# Side-chain swaps in a nanobody against a Caldilinea transposase

The target is a putative transposase from Caldilinea, or possibly one domain of it.

Target sequence: MAQPPAHPTARMTRMEVLHPHYASLDIHKKTVVACALTTEPNGRLRRQIRTFGTMTAELLALGDRLQTLGVRTVVMESTSEFWKPVYDLLEGRFELLVVNA

Starting nanobody, numbered sequentially like the target: DVQLVESGGGLVQAGGSLGLSCAASGTISRMGLLGWYRQAPGKQREMVATSLTPTLISYADSAKGRFTISRDNAKNTVYLQMNSLKPEDTAVYYCNYVALFSRSDNNNYWGQGTQVTVSS

Predicted starting complex, target first:
């Protein structure tokens, strides 16, 4: 993993670990691969990947997983039509950023 | 799989500006995490700026207001514009790419670094 910068005085508080936590979604017709990006207390970036199906129950589970991980911002691309149902189901739970194709 | 080559480093007087480039060979995801880190002699490498998307950008406190990260996905290139340079900005600057969706342990790439020296 990346070698994060040292911050000599900003160690190991719960408020410090609440830095923006992101997830990037790789959305296809039948699958969504979610990569959650969080910062460990030691400053290292933690990358957690999990694959979900695109049926409603699985997309709700995706949202629940990201919420449990403390994700506040979710990023997806607008390069196909498959992102729209995911956007609709996650809207209101997260800040959603759609990256322009 | 991915190789990163930094350029643009050099000697500059305090108060000056310098632009760094990092060219990637190989496939870089549009939503891949790109960053600039630096390491001064005798110090640990520290984050300067990261970009998850062209608009989702983070800066170290020491860089805010002076440095600008940008990326050109069509050219597989990430940039760091450094303005109002100070002697304490002297360091080797490293480009970093993290392949977010790779299942391989080899998902974190670093360039060889480019020296930036800011004289008073």
């Amino acid at each position: 993993m990346a070698q994060p910068p040292a911050h000599p005085t900003a160690r190991m508080t719960r408020m410090e670990v609440l830095h923006p936590h992101y997830a990037s979604l790789d959305i296809h017709k039948k699958t969504v691969v979610a990569c959650a990006l969080t910062t460990e207390p030691n400053g290292r970036l933690r990358r957690q990947i999990r694959t979900f199906g695109t049926m409603t129950a699985e997309l709700l589970a995706l949202g629940d997983r990201l919420q449990t991980l403390g994700v506040r911002t979710v990023v997806m691309e607008s390069t196909s039509e498959f992102w729209k149902p995911v956007y609709d189901l996650l809207e209101g739970r997260f800040e959603l950023l759609v990256v322009n194709a | 799989d991915v190789q990163l080559v930094e350029s643009g480093g050099g000697l500059v007087q305090a108060g000056g500006s310098l632009g760094l480039s990092c060219a990637a060979s190989g496939t870089i995801s549009r939503m891949g995490l790109l960053g600039w880190y630096r390491q001064a002699p005798g110090k640990q490498r520290e984050m300067v700026a990261t970009s998850l998307t062209p608009t989702l950008i983070s800066y170290a406190d020491s860089a805010k207001g002076r440095f600008t990260i940008s990326r050109d996905n069509a050219k597989n290139t990430v940039y760091l514009q450094m303005n109002s340079l100070k002697p304490e900005d002297t360091a080797v600057y490293y480009c970093n790419y993290v392949a977010l969706f790779s299942r391989s342990d080899n998902n974190n790439y670093w360039g060889q670094g480019t020296q930036v020296t800011v004289s008073s």

Every structure here, and every verdict on whether binding rises, falls or holds, is computed rather than measured.

## 1. What do T53I and S102Q do together?

The T53I/S102Q mutant scores above the starting nanobody and becomes the working design. In CDR2, T53 rests against the target's V75 and V99, and isoleucine adds L97, plausibly because a fully nonpolar side chain suits this greasy patch. In CDR3, position 102 keeps its backbone hydrogen bond to target R47. Neither swap can take sole credit.

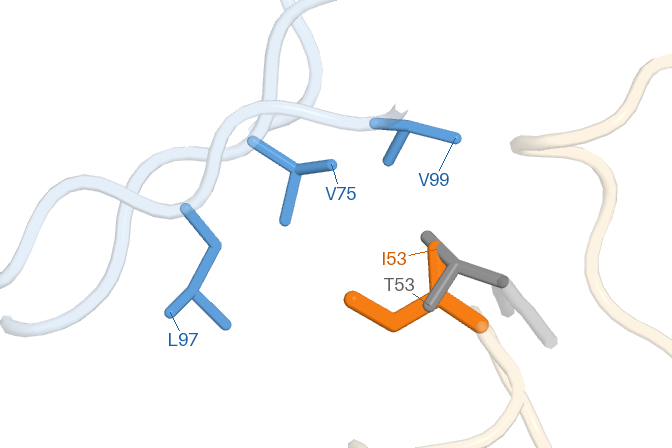
T53I beside target V75, L97 and V99, with the old side chain gray, the new one orange and target residues blue. These views use one predicted model apiece and draw its polar contacts as dashes; the discussion ignores those that don't recur across predictions.

## 2. How does leucine compare with methionine at 31?

M31L scores level with the working design, so methionine stays. This CDR1 residue lies against target V75, M76, E77 and V99. The shorter leucine reaches only the last two, at no apparent cost.

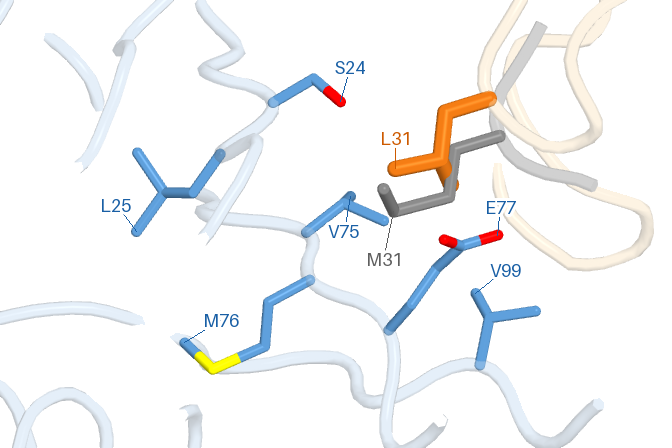
M31L with target V75, M76, E77 and V99.

## 3. What happens with L52I and F101V?

This mutant scores far below the working design, with no reliable binding pose. The binder's L52, in CDR2, had touched target Y22 and L37, while its F101, in CDR3, spanned S24, L25, D26, V33 and C35. Valine probably cannot fill the ring's space, though the changed branching at 52 may also matter.

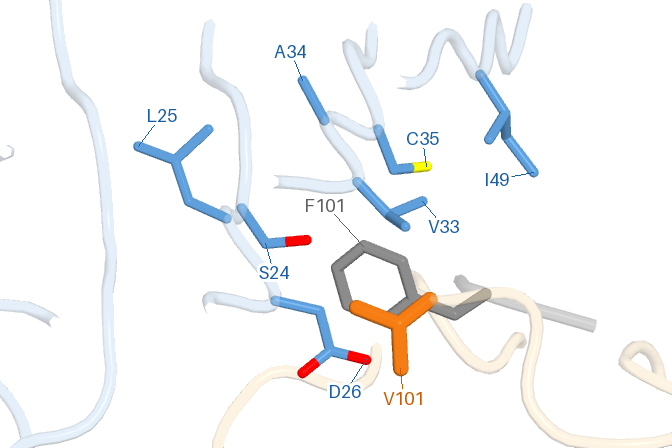
F101V with target S24, L25, D26, V33 and C35.

## 4. How do L33R and L56S fare?

Together they score far below the working design, and the model cannot place the nanobody confidently. L33 in CDR1 only grazed target L45, but L56 in CDR2 nestled against Y22, T73 and L97. Serine gives up most of that nonpolar bulk and arginine brings charge near a leucine, so either could be responsible.

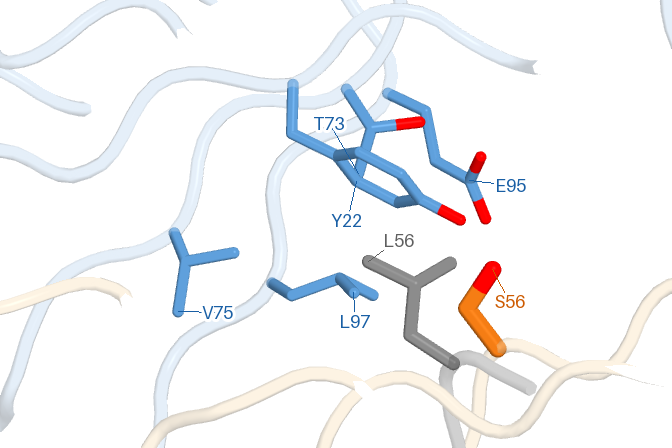
L56S with target Y22, T73 and L97.

## 5. What does S58N change?

S58N scores about the same as the working design and is not kept. This CDR2 serine brushes target L18, P20 and Y22, and asparagine brushes L18 and H19. Trading one small polar group for another seems to matter little where contact is so light.

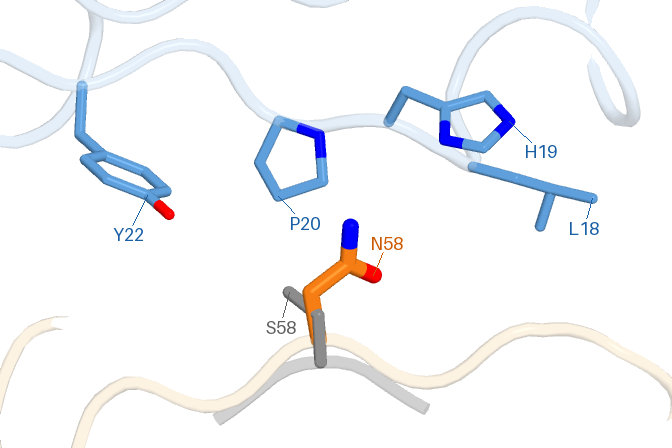
S58N with target L18, H19, P20 and Y22.

## 6. What comes of pairing L56F with F101K?

The pair scores far below the working design and yields no trustworthy pose. A ring at binder position 56 may crowd target Y22, T73 and L97. Lysine at 101 might seem a partner for target D26, but it removes the flat surface that lay against V33 and C35. The two effects cannot be separated.

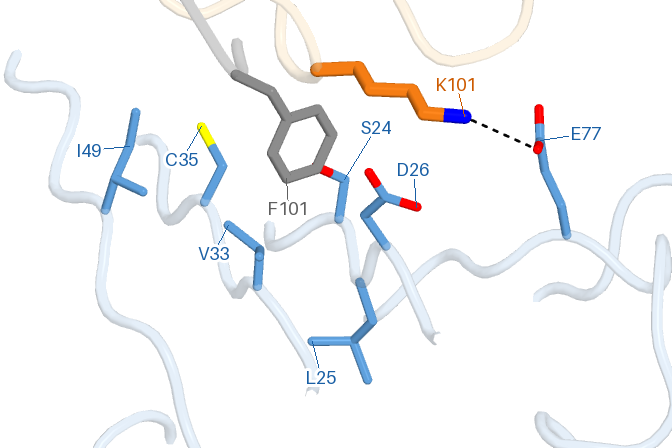
F101K with target S24, D26, V33 and C35.

## 7. What does a ring do at 98?

V98F scores on a par with the working design, which keeps its valine. That CDR3 residue scarcely reaches target R47, whereas phenylalanine settles against both R47 and L37. The extra contact brings no predicted gain.

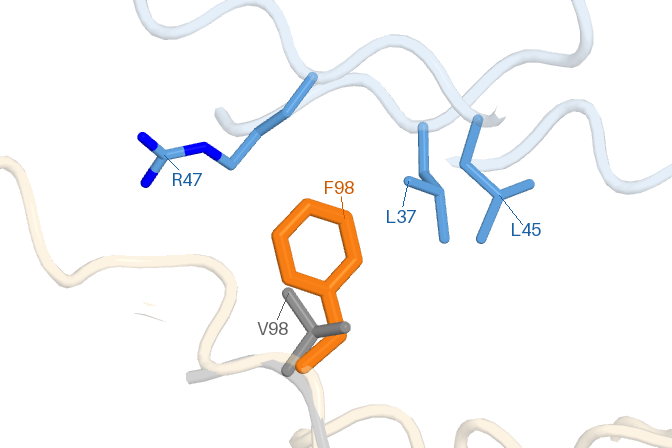
V98F near target L37, L45 and R47, with the old binder laid onto the new pose.

## 8. What about L100F with F101S?

The mutant scores far below the working design, without a dependable pose. The binder's L100 had leaned on target C35 and L37, its backbone hydrogen-bonded to R47. A ring there evidently does not make up for serine next door. Every mutant so far that replaces F101 has lost its pose, which suggests that ring matters, although each carries a second swap.

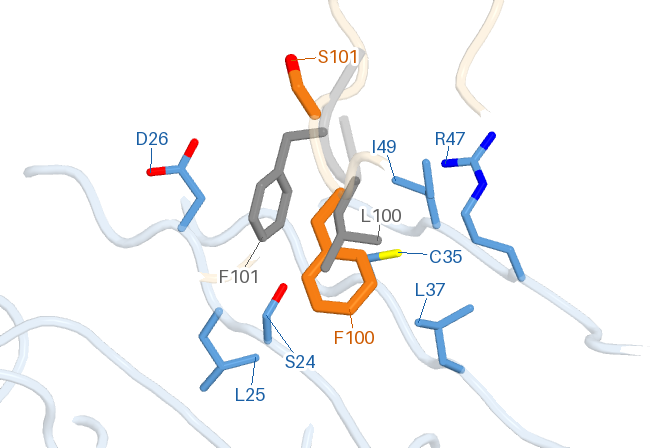
L100F and F101S with target S24, D26, C35, L37 and R47.

## 9. How do tyrosines behave at 53 and 102?

I53Y with Q102Y scores below the working design. The binder's Y53 gains a hydrogen bond to target S24 and keeps V75 and V99, but loses L97. Y102 no longer makes the backbone bond to R47 or any other steady contact. The nanobody also shifts, perhaps to accommodate the larger side chains.

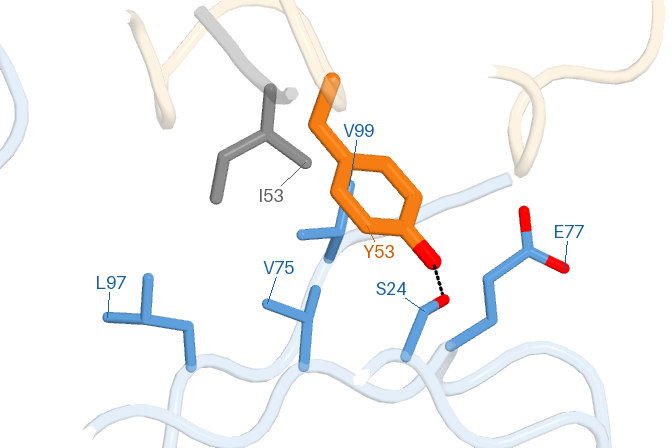
I53Y with target S24, V75, L97 and V99.

## 10. And isoleucine at 31?

M31I scores above the working design and is carried forward. Isoleucine gives up methionine's contact with target M76 but holds V75, E77 and V99, whereas leucine had lost V75 too. Its stiffer, branched shape may sit better against the valines, though contacts alone do not explain the gain.

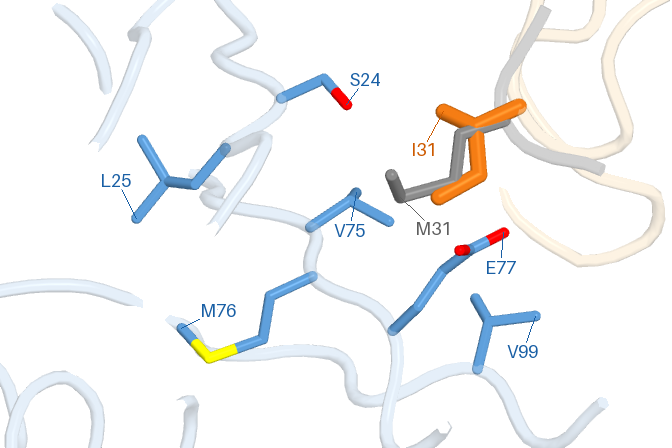
M31I with target V75, M76, E77 and V99.

## 11. What follows from I57Y and Y59A?

These CDR2 swaps score even with the working design and are left behind. The binder's I57 merely skimmed target Y22, while Y57 lies along R14, M15 and E16 and pairs its backbone with M15 and V17. Position 59 stays in faint contact, and the backbones of binder P54 and I69 gain hydrogen bonds to R14. Why all this brings no benefit is unclear.

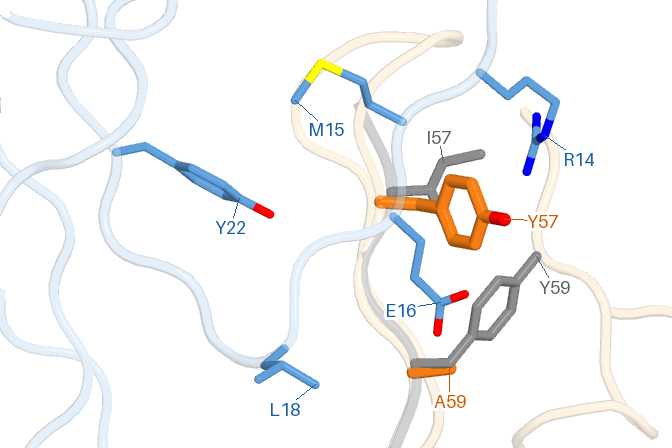
I57Y and Y59A with target R14, M15, E16, L18 and Y22.

## 12. What do L100P and S104D do in CDR3?

This mutant scores above the working design and replaces it. Proline drops leucine's contact with target L37 but retains C35 and the backbone bond to R47. Position 104 has no steady target contact before or after. Elsewhere, binder I31 gains packing and a backbone hydrogen bond with target S24, and L52 takes over V75 from I53. Proline may stiffen the loop in a useful shape, but the aspartate could contribute too.

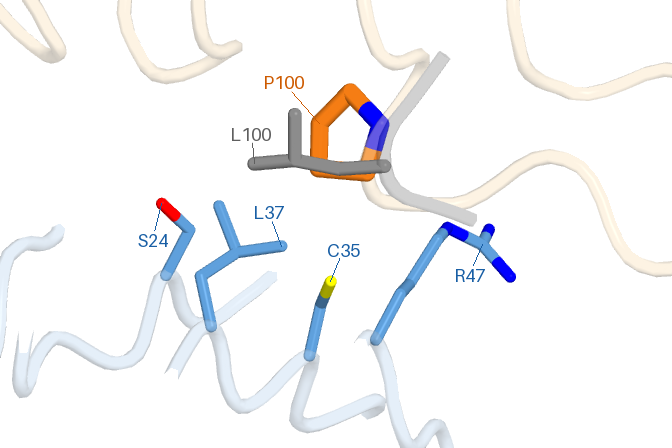
L100P with target S24, C35, L37 and R47.

## 13. How does isoleucine compare with leucine at 56?

L56I scores far below the working design. Isoleucine still meets target Y22 and L97 but misses T73. The pose shifts and binder S58 loses its hydrogen bond to Y22, while new contacts from binder R30, I31 and N107 fail to compensate. Since the two side chains have the same atoms, this site appears to care about shape.

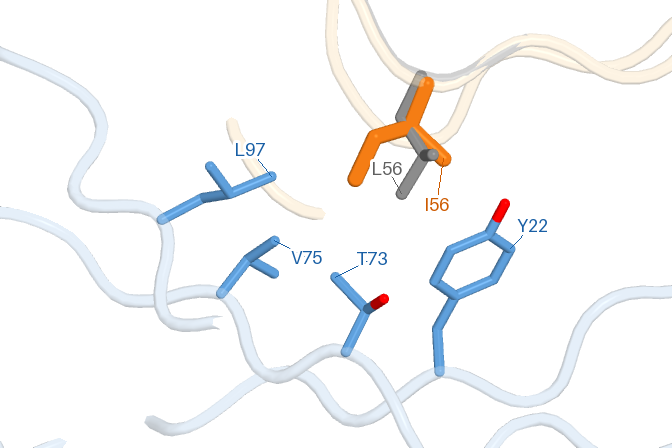
L56I near target Y22, T73 and L97, with the old binder laid onto the new pose.

## 14. What is the effect of L52Y with N107Q?

The combination scores far below the working design. The binder's Y52 keeps target Y22 and V75, adds L37, and both touches and hydrogen-bonds to S24. Meanwhile binder I31 loses its hold on S24, L33 leaves target L45, and Q107 in CDR3 lacks asparagine's contact with R47. Tyrosine may be displacing a useful interaction, though either swap could do the damage.

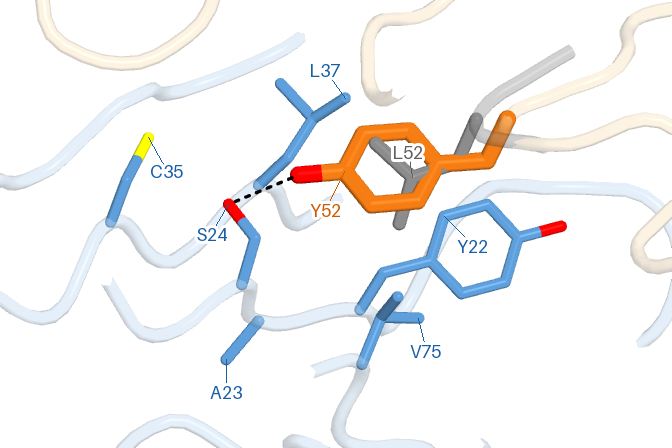
L52Y with target Y22, S24, L37 and V75.

## 15. How does L56I fare alongside V98F?

The double mutant scores far below the working design. The binder's I56 again misses target T73, while F98 extends from R47 to C35 and L37. Binder L33, L52 and I53 lose L37, V75 and L97 respectively. L56I was already costly alone, and the ring offers no rescue.

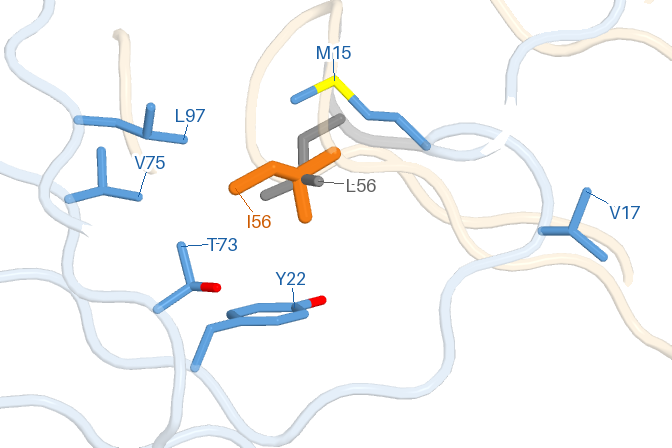
L56I with target Y22, T73, V75 and L97.

## 16. And alongside I31L?

I31L with L56I scores far below the working design. The binder's L31 preserves isoleucine's contacts and adds target M76, but I56 now touches only L97. The pose moves, and the bond from binder S58 to target Y22 breaks again. Position 56 is the likelier culprit, given its effect alone.

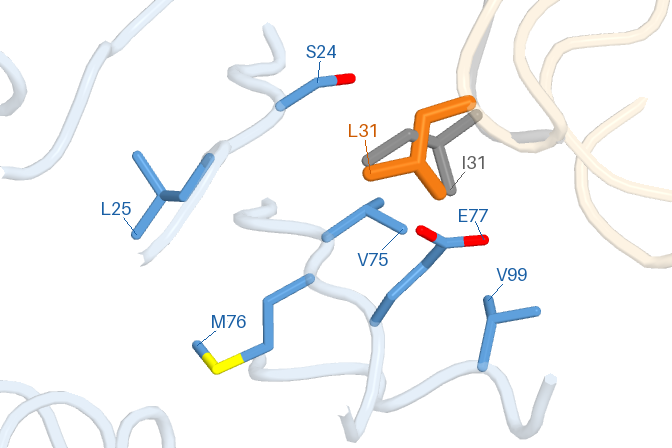
I31L near target S24, V75, M76, E77 and V99, with the old binder laid onto the new pose.

## 17. What does V98F do by itself now?

V98F scores far below the working design, although it was neutral earlier. The ring adds target C35 and L37 to valine's contact with R47. Despite a few gains nearby, binder I31 loses its packing and hydrogen bond with target S24, and I53 loses L97. That hold on S24 arrived with L100P and S104D, so the ring may disturb an arrangement the earlier design lacked.

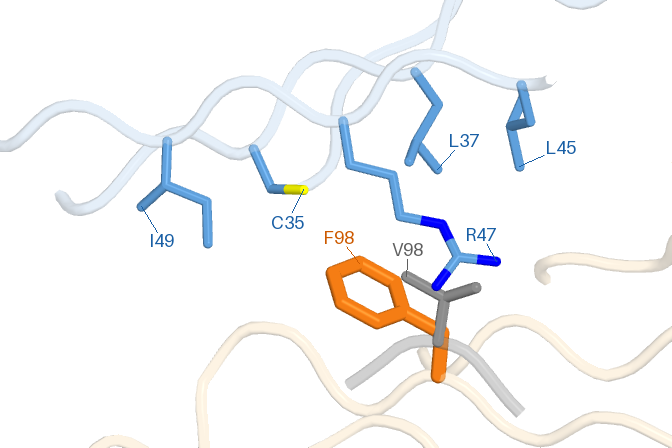
V98F with target C35, L37, L45 and R47.

## What does this target want from a binder?

The best design comes from mutant 12 and carries M31I, T53I, L100P, S102Q and S104D. It scores far above the start, with a confidently predicted interface.

Final sequence: DVQLVESGGGLVQAGGSLGLSCAASGTISRIGLLGWYRQAPGKQREMVATSLIPTLISYADSAKGRFTISRDNAKNTVYLQMNSLKPEDTAVYYCNYVAPFQRDDNNNYWGQGTQVTVSS

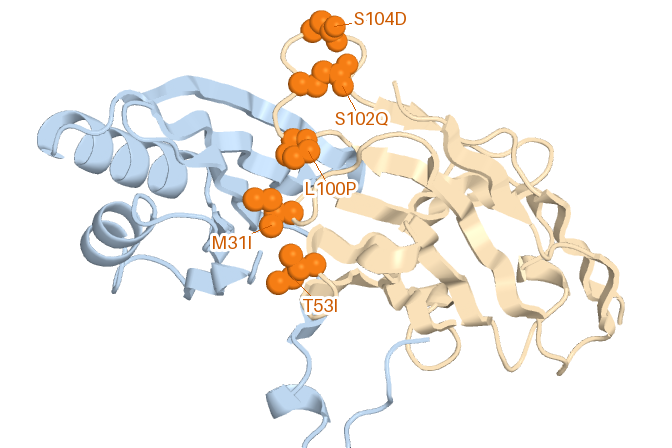
The final complex, with the target pale blue, the binder pale orange and side chains that differ from the start as orange spheres.

The predictions favor compact nonpolar side chains against the target's strands. On the binder, that means isoleucine at 31 against target S24, V75, E77 and V99, isoleucine at 53 against L97 and V99, and leucine at 52 against Y22 and V75. Leucine at 56, meeting Y22, T73 and L97, is the clearest shape preference, since even isoleucine falls far short.

In CDR3, the predictions favor keeping F101 across target S24 to D26, V33 and C35, with proline at 100 and valine at 98. The backbone of binder residues 99, 100 and 102 hydrogen-bonds to target R47, and binder R103 bonds to T51. The evidence for positions 52, 53, 100 and 101 comes only from paired swaps.

The predictions argue against replacing L56 or F101, and against adding rings at 52, 53 or 98. Extra contacts do not ensure stronger predicted binding, and a swap that is harmless in one design can be costly in the next.